# Designing a minibinder against a Sulfobacillus DUF3846 protein

An arginine sits midway along the C-terminal strand of the target, a DUF3846 domain-containing protein from Sulfobacillus. Its side chain offers a binder both a positive charge and a long aliphatic stem to pack against.

Target sequence: MRVVIANPGKRAYVADIDPGLESMQRVVGGLIELWAVDGAAHFLCNEEGRLIGLPLNRFVTLSDGTVWDIYGPILVVGGNAEDGTFTSLPEAEAMRWVSQLNRSILRKVSI

Starting binder, 69 residues: QTEEEDKKIDKLIIEAIKNGESKEELSMKIFELLGIPESERKNYVMPFIIIVKDEDGEEYEEKLKYKIN

In silico complex, binder last:
Amino acid sequence: MRVVIANPGKRAYVADIDPGLESMQRVVGGLIELWAVDGAAHFLCNEEGRLIGLPLNRFVTLSDGTVWDIYGPILVVGGNAEDGTFTSLPEAEAMRWVSQLNRSILRKVSI
Amino acid sequence: QTEEEDKKIDKLIIEAIKNGESKEELSMKIFELLGIPESERKNYVMPFIIIVKDEDGEEYEEKLKYKIN
Repeated sequence: MRVVIANPGKRAYVADIDPGLESMQRVVGGLIELWAVDGAAHFLCNEEGRLIGLPLNRFVTLSDGTVWDIYGPILVVGGNAEDGTFTSLPEAEAMRWVSQLNRSILRKVSI
Repeated sequence: QTEEEDKKIDKLIIEAIKNGESKEELSMKIFELLGIPESERKNYVMPFIIIVKDEDGEEYEEKLKYKIN
């Protein structure tokens, strides 16, 4: 299924992964959390990312202007959260979110 | 952006924090460094965070989102 993957400090990209929970869990490195839905885009991350010390990835701004602090890998899929189904992200949405996620790569500055 | 420009941006951010510069003062320095036209400045976003150490050497993050709008 077509997805968007954004790892901390890296450019977002379109990928094709096997459908199902196990492949999505491998992408995020643990149990998945659905933290936002924006049109066809369903946003997943590691459920325990802050607890296990995964790095801050970036601030994601949704269409309504809401901003989310996401730790660890970001996985964007299609589907219907009410049905609990995750499917391929439509190509137009995948390209839109790749572009937006690439504009928000986080700079870390040490003092 | 070149590696040289990235170093200059980081230096500007570090100096702004050390000197207590306003968000507006830092913004103008970054716009001038990168040659950002005034028409694009309202939509310019450069998200960053600061890594600091406390008295015990423990690191913590201060989240700063650099945006003019």

All structures and effects described here are computed, not measured.

That arginine is target Arg107. At the start, the binder's first strand pairs with the target backbone at Arg107, Val109 and Ile111. The binder's first helix covers their side chains, with its Asp6 and Asp10 forming salt bridges to the arginine. Each candidate is made from, and compared with, the baseline, meaning the best design so far.

## 1. p.Lys7Glu and p.Phe48Tyr

Together, p.Lys7Glu and p.Phe48Tyr make predicted binding weaker. Binder Lys7, in the first helix, has no steady contact with the target, while Phe48, in the first strand, rests against target Arg107. The candidate cannot be placed reliably, so the charge reversal and the added hydroxyl are both suspects.

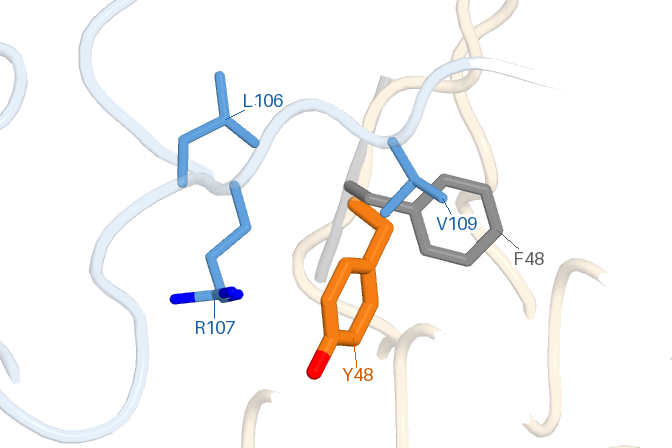
The p.Phe48Tyr replacement near target Leu106, Arg107 and Val109, with the old side chain gray, the new one orange and target residues blue. Each close-up shows one of several predicted models, with close polar atoms joined by dashes; the text counts only contacts that most of the models share.

## 2. p.Asp10Ala

The p.Asp10Ala variant is predicted to bind more tightly than the baseline. Position 10 gives up its salt bridge to target Arg107, and the alanine only grazes target Val109, Ser110 and Ile111.

The pose shifts. Binder Gln1 and Glu5 now engage the arginine, Ile9 moves from it to target Val109, and Ile13 and Ile14 leave that valine. The gain plausibly comes from reseating the helix, with Glu5 supplying the negative charge. Ala10 enters the baseline.

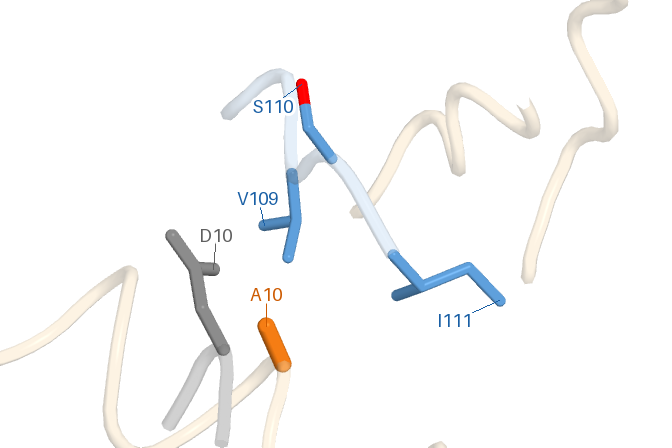
p.Asp10Ala beside target Val109, Ser110 and Ile111, with the old binder laid onto the new pose.

## 3. p.Asn43Asp and p.Pro47Tyr

With p.Asn43Asp and p.Pro47Tyr, predicted affinity falls sharply. In the baseline, binder Asn43, in the third helix, touches target Thr61 and hydrogen-bonds to it through the backbone. Binder Pro47, in the first strand, fits against target Ser104 and Leu106 and pairs with the Arg107 backbone. No dependable pose emerges, and this candidate cannot separate the two changes.

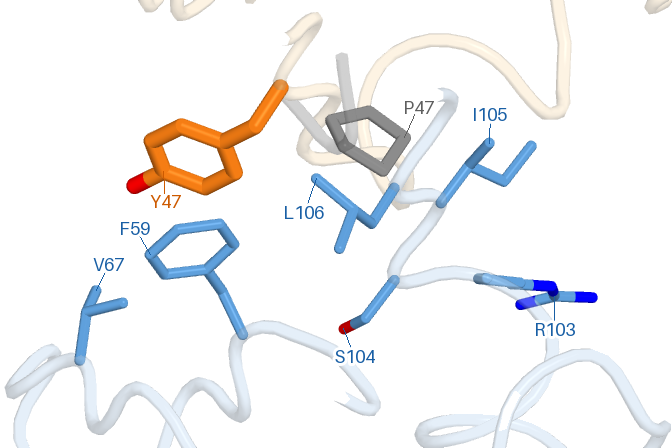
p.Pro47Tyr among target Phe59, Val67 and Arg103 through Leu106.

## 4. p.Pro47Tyr and p.Ile51Thr

Combining p.Pro47Tyr with p.Ile51Thr makes predicted binding much weaker. Binder Ile51, further along the same strand, lies against target Lys108 and Ser110 and pairs with the backbone of Val109 and Ile111. Threonine keeps the beta branching that suits a strand but offers less nonpolar surface. The complex becomes uncertain, though the tyrosine could be responsible.

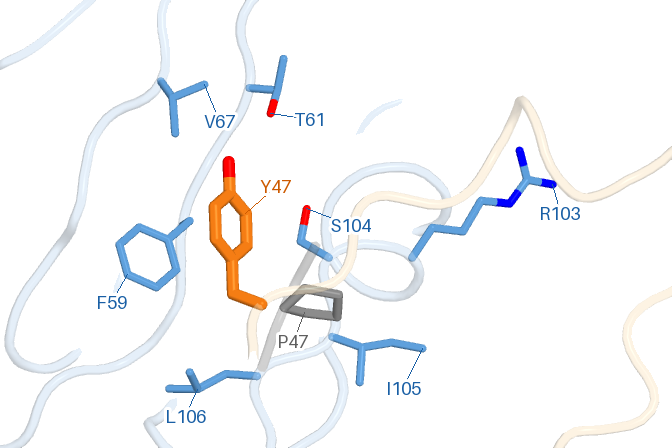
p.Pro47Tyr with target Phe59, Thr61, Val67 and Arg103 through Leu106.

## 5. p.Asn43Asp

The p.Asn43Asp variant is expected to bind about as tightly as the baseline. The aspartate lets go of target Thr61 and finds no steady partner. Binder Glu40 also loses its salt bridge to target Arg103, and binder Val45 its packing on target Phe59. These contacts appear dispensable in this pose. The baseline keeps Asn43.

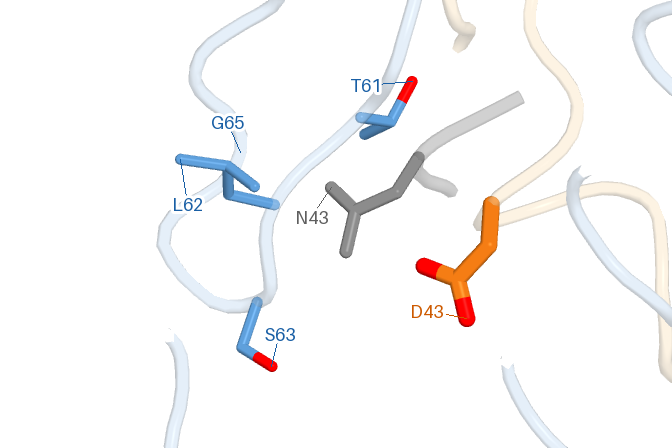
p.Asn43Asp near target Thr61, Leu62, Ser63 and Gly65.

## 6. p.Pro47Tyr

For p.Pro47Tyr alone, predicted affinity is far below the baseline's. The proline's snug fit against target Ser104 and Leu106 gives way to an unresolved placement. This replacement is therefore enough to account for candidates 3 and 4. Perhaps the strand, in its present surroundings, depends on proline's compact, constrained shape.

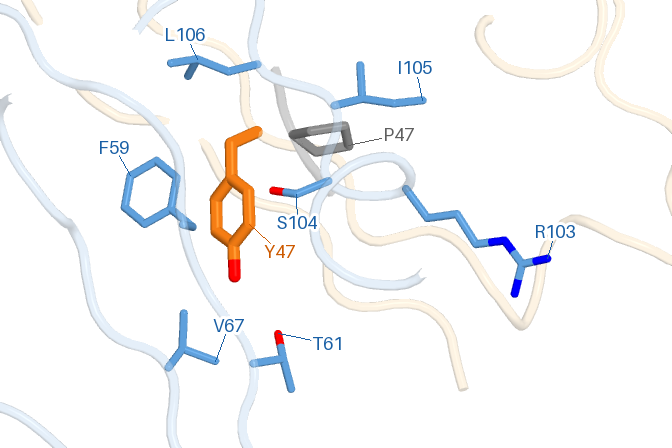
p.Pro47Tyr beside target Phe59, Thr61, Val67 and Arg103 through Leu106.

## 7. p.Ala10Thr and p.Lys67Asn

The pair p.Ala10Thr and p.Lys67Asn makes modelled binding much weaker. Binder Ala10 just brushes the end of the target strand, while Lys67, in the binder's third strand, touches target Gly65 and hydrogen-bonds to its backbone. Threonine is less comfortable in a helix, and asparagine has a shorter reach than lysine. Either might matter, but there is no trustworthy pose to inspect.

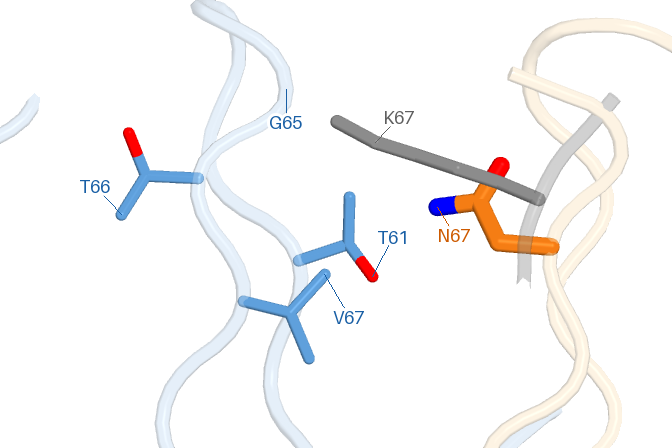
p.Lys67Asn near target Thr61, Gly65, Thr66 and Val67.

## 8. p.Ile14Arg and p.Glu61Tyr

The variant carrying p.Ile14Arg and p.Glu61Tyr is predicted to bind far less tightly. Binder Ile14, in the first helix, covers target Ile111, and binder Glu61, in a loop, forms a salt bridge with target Lys108. The replacements put a charge at a hydrophobic contact and remove an acid from a charge pair. Both look unfavorable, and the binder has no convincing placement.

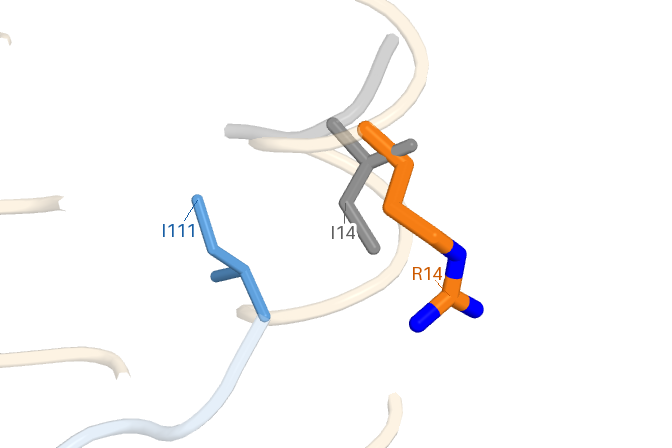
p.Ile14Arg beside target Ile111, with the variant laid onto the earlier design's pose.

## 9. p.Met46Leu and p.Glu61Lys

Predicted affinity drops steeply with p.Met46Leu and p.Glu61Lys. Binder Met46, in the first strand, hardly reaches target Phe59, and leucine keeps it nonpolar. Lysine at binder position 61 would face target Lys108 with a like charge. Repulsion is an appealing explanation, but the pose is uncertain and neither change is isolated.

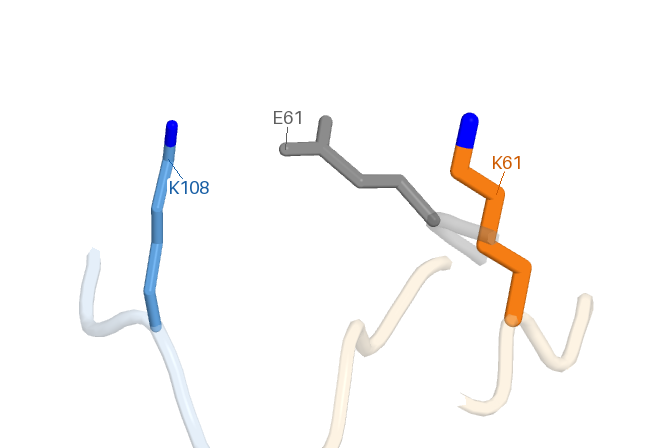
p.Glu61Lys beside target Lys108, with the variant laid onto the earlier design's pose.

## 10. p.Pro47Val

The p.Pro47Val replacement makes predicted binding much weaker. Valine is close to proline in size and favors strands, yet the fit against target Ser104 and Leu106 yields to an ill-defined complex. Bulk alone is thus unlikely to explain candidate 6, and proline's backbone constraint may matter in this baseline.

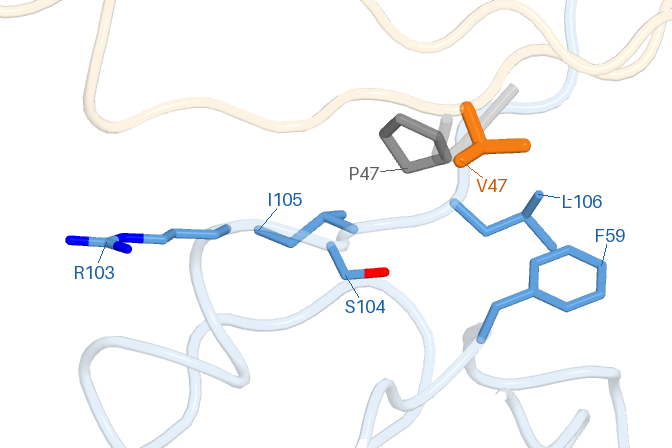
p.Pro47Val near target Phe59 and Arg103 through Leu106.

## 11. p.Ile49Tyr and p.Glu61Gln

With p.Ile49Tyr and p.Glu61Gln, the binder is expected to hold the target far less tightly. Binder Ile49 is central to the strand pairing, bonding to the backbone of target Arg107 and Val109 and leaning on Lys108. Tyrosine may crowd this spot, while glutamine removes the charge that pairs with the same lysine. No reliable pose is available to distinguish these effects.

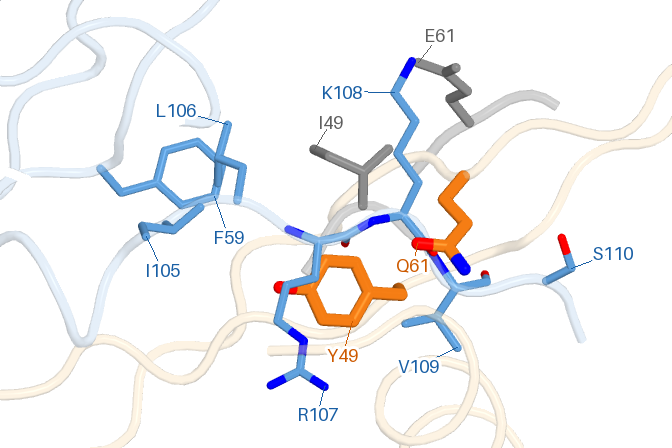
p.Ile49Tyr and p.Glu61Gln near target Phe59 and Ile105 through Ser110, with the variant laid onto the earlier design's pose.

## 12. p.Lys63Met

Predicted affinity is greatly diminished by p.Lys63Met. Binder Lys63, in a loop, lies on target Phe59 and forms a salt bridge with target Asp69. Methionine keeps a long, flexible chain but has no charge, and the placement becomes doubtful. This single replacement suggests that the positive charge matters in this pose.

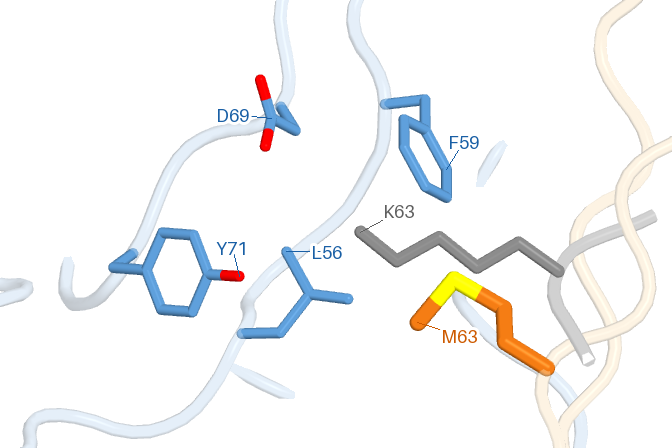
p.Lys63Met among target Leu56, Phe59, Asp69 and Tyr71.

## 13. p.Val45Gln and p.Pro47Tyr

Together, p.Val45Gln and p.Pro47Tyr make predicted binding weaker. Binder Val45, in the first strand, packs against target Phe59 and Val67. Glutamine instead hydrogen-bonds to target Thr61 and pairs with the backbone of Arg103 and Ile105. Tyr47 leaves the proline's site for target Phe59 and pairs with Ile105 as well as Arg107, helped presumably by the backbone NH that proline lacks.

Binder Tyr44 gains packing on target Arg103 and Ile105, and Met46 on Ile105. However, binder Ile13 leaves target Ile111, and salt bridges break between binder Glu40 and target Arg103 and between binder Lys65 and target Asp69. The longer strand pairing apparently does not cover those losses.

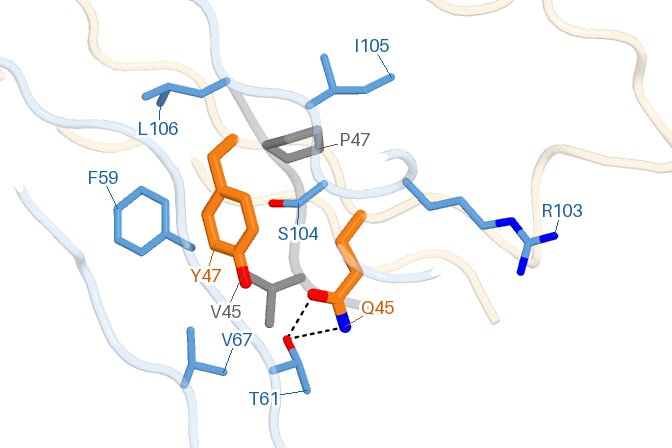
p.Pro47Tyr and p.Val45Gln with target Phe59, Thr61, Val67 and Arg103 through Leu106.

## 14. p.Phe48Arg and p.Ile51Thr

The variant with p.Phe48Arg and p.Ile51Thr is predicted to bind far less tightly. Binder Phe48 covers target Arg107 and Val109, so an arginine here would bring like charges together. Thr51 would also thin the packing on target Lys108 and Ser110. The pose is unresolved, leaving each contribution unknown.

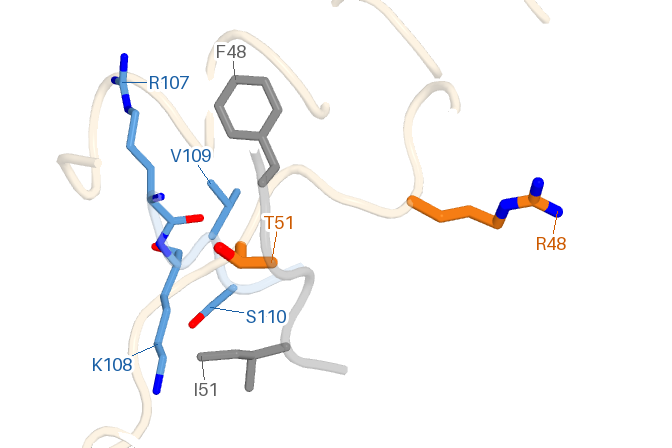
p.Ile51Thr and p.Phe48Arg along target Arg107 through Ser110, with the variant laid onto the earlier design's pose.

## 15. p.Lys65Leu and p.Lys67Leu

Modelled affinity falls far below the baseline's with p.Lys65Leu and p.Lys67Leu. In the binder's third strand, Lys65 rests on target Phe59 and forms a salt bridge with Asp69, while Lys67 bonds to the backbone of target Gly65. Leucine side chains can make neither polar interaction, which may be why no clear complex emerges.

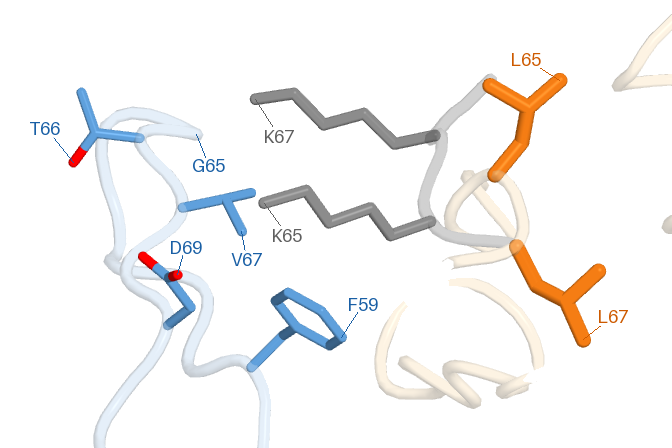
p.Lys65Leu and p.Lys67Leu near target Phe59, Gly65, Thr66, Val67 and Asp69.

## 16. p.Glu5Thr and p.Lys63Tyr

The pair p.Glu5Thr and p.Lys63Tyr makes predicted binding much weaker. It removes the salt bridges from binder Glu5, in the first helix, to target Arg107 and from binder Lys63 to target Asp69. The placement is again unreliable. This agrees with candidate 12, although the loss of Glu5 may contribute too.

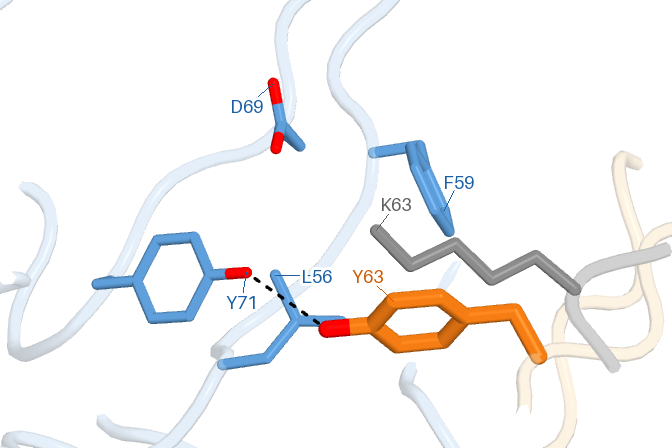
p.Lys63Tyr among target Leu56, Phe59, Asp69 and Tyr71.

## 17. p.Pro47Tyr and p.Phe48Ala

The variant with p.Pro47Tyr and p.Phe48Ala is predicted to bind far more tightly than the baseline. As in candidate 13, Tyr47 trades target Ser104 and Leu106 for Phe59 and pairs with the backbone of Ile105 and Arg107. Where binder Phe48 covered target Arg107 and Val109, alanine only skims the arginine.

The pose shifts again. Binder Ile9 moves from target Val109 to Arg107, Ile13 packs on both, and Gln1 and Glu5 release the arginine. Removing the phenyl ring may let the helix settle in a way compatible with the longer strand pairing. Comparison with candidate 6 shows that Ala48 changes how Tyr47 fares, but Ala48 is untested alone. Both enter the baseline.

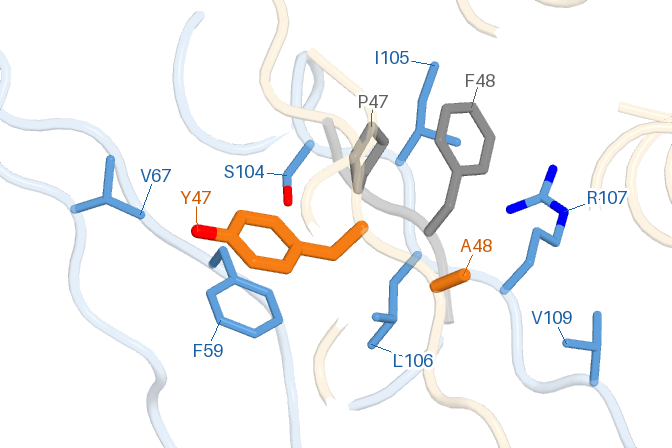
p.Pro47Tyr and p.Phe48Ala with target Phe59, Val67, Ser104 through Arg107, and Val109.

## 18. p.Ala10Asp and p.Asn43Asp

With p.Ala10Asp and p.Asn43Asp, predicted affinity improves over the baseline. Binder Ala10 scarcely reaches target Val109, whereas the restored aspartate packs against it and forms a salt bridge with Arg107. Binder Asn43 only brushes target Gln100 and Arg103, whereas Asp43 lies against Arg103 and pairs with its charge. Binder Asp6 also gains packing on target Arg107, and binder Glu61 regains its salt bridge to target Lys108.

Earlier, removing Asp10 helped and adding Asp43 made little difference, so the new pose probably positions these acids better. Neither can take sole credit, and both are kept.

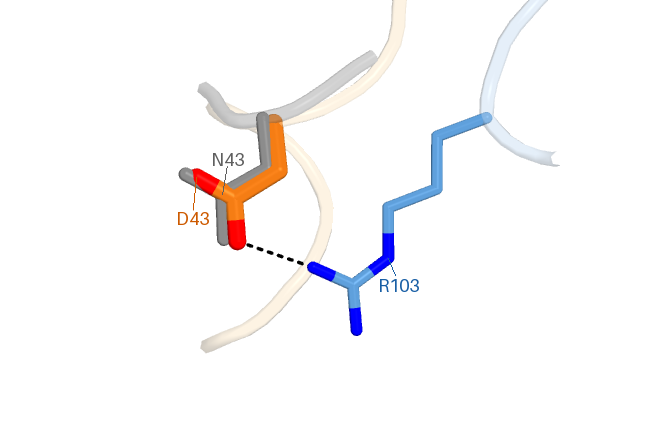
p.Asn43Asp beside target Arg103.

## What this target favors

Candidate 18 is the best design overall, with a confidently modelled interface and far stronger predicted binding than the start. Its net changes are p.Asn43Asp, p.Pro47Tyr and p.Phe48Ala.

Final binder: QTEEEDKKIDKLIIEAIKNGESKEELSMKIFELLGIPESERKDYVMYAIIIVKDEDGEEYEEKLKYKIN

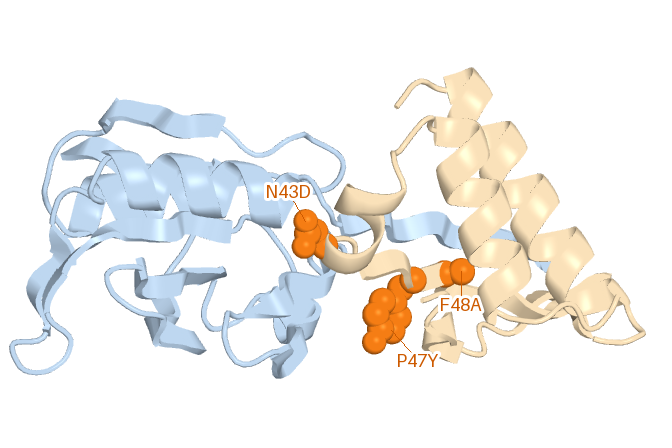
The whole final complex, with the target pale blue, the binder pale orange and side chains that differ from the start as orange spheres.

The predictions favor a long paired strand, with binder Val45, Tyr47, Ile49, Ile51 and Lys53 bonding to the target backbone from Arg103 to Ile111. Nonpolar side chains line it: binder Val45 and Tyr47 meet target Phe59, Tyr44 and Met46 cover Ile105, and Ile49 meets Leu56, Leu106 and Lys108. Tyr47 is favored when accompanied by a small residue, alanine, at position 48. From the helix, binder Ile9, Ile13, Ile14 and Ile17 cover the stretch formed by target Arg107, Val109 and Ile111.

Around this core, the models favor complementary charges: binder Asp6 and Asp10 for target Arg107, Asp43 for Arg103, Glu61 for Lys108, and Lys65 for Asp69.

They disfavor replacing Pro47 on its own with tyrosine or valine. Neutralizing Lys63 is also costly in the earlier pose, though that lysine is not among the final contacts. Evidence from paired replacements, which is less certain, argues against positive charges facing target Arg107 or Lys108, leucines in place of the third strand's lysines, and polar substitutes for the interface isoleucines. Above all, a replacement's predicted value depends on its neighbors and on the pose.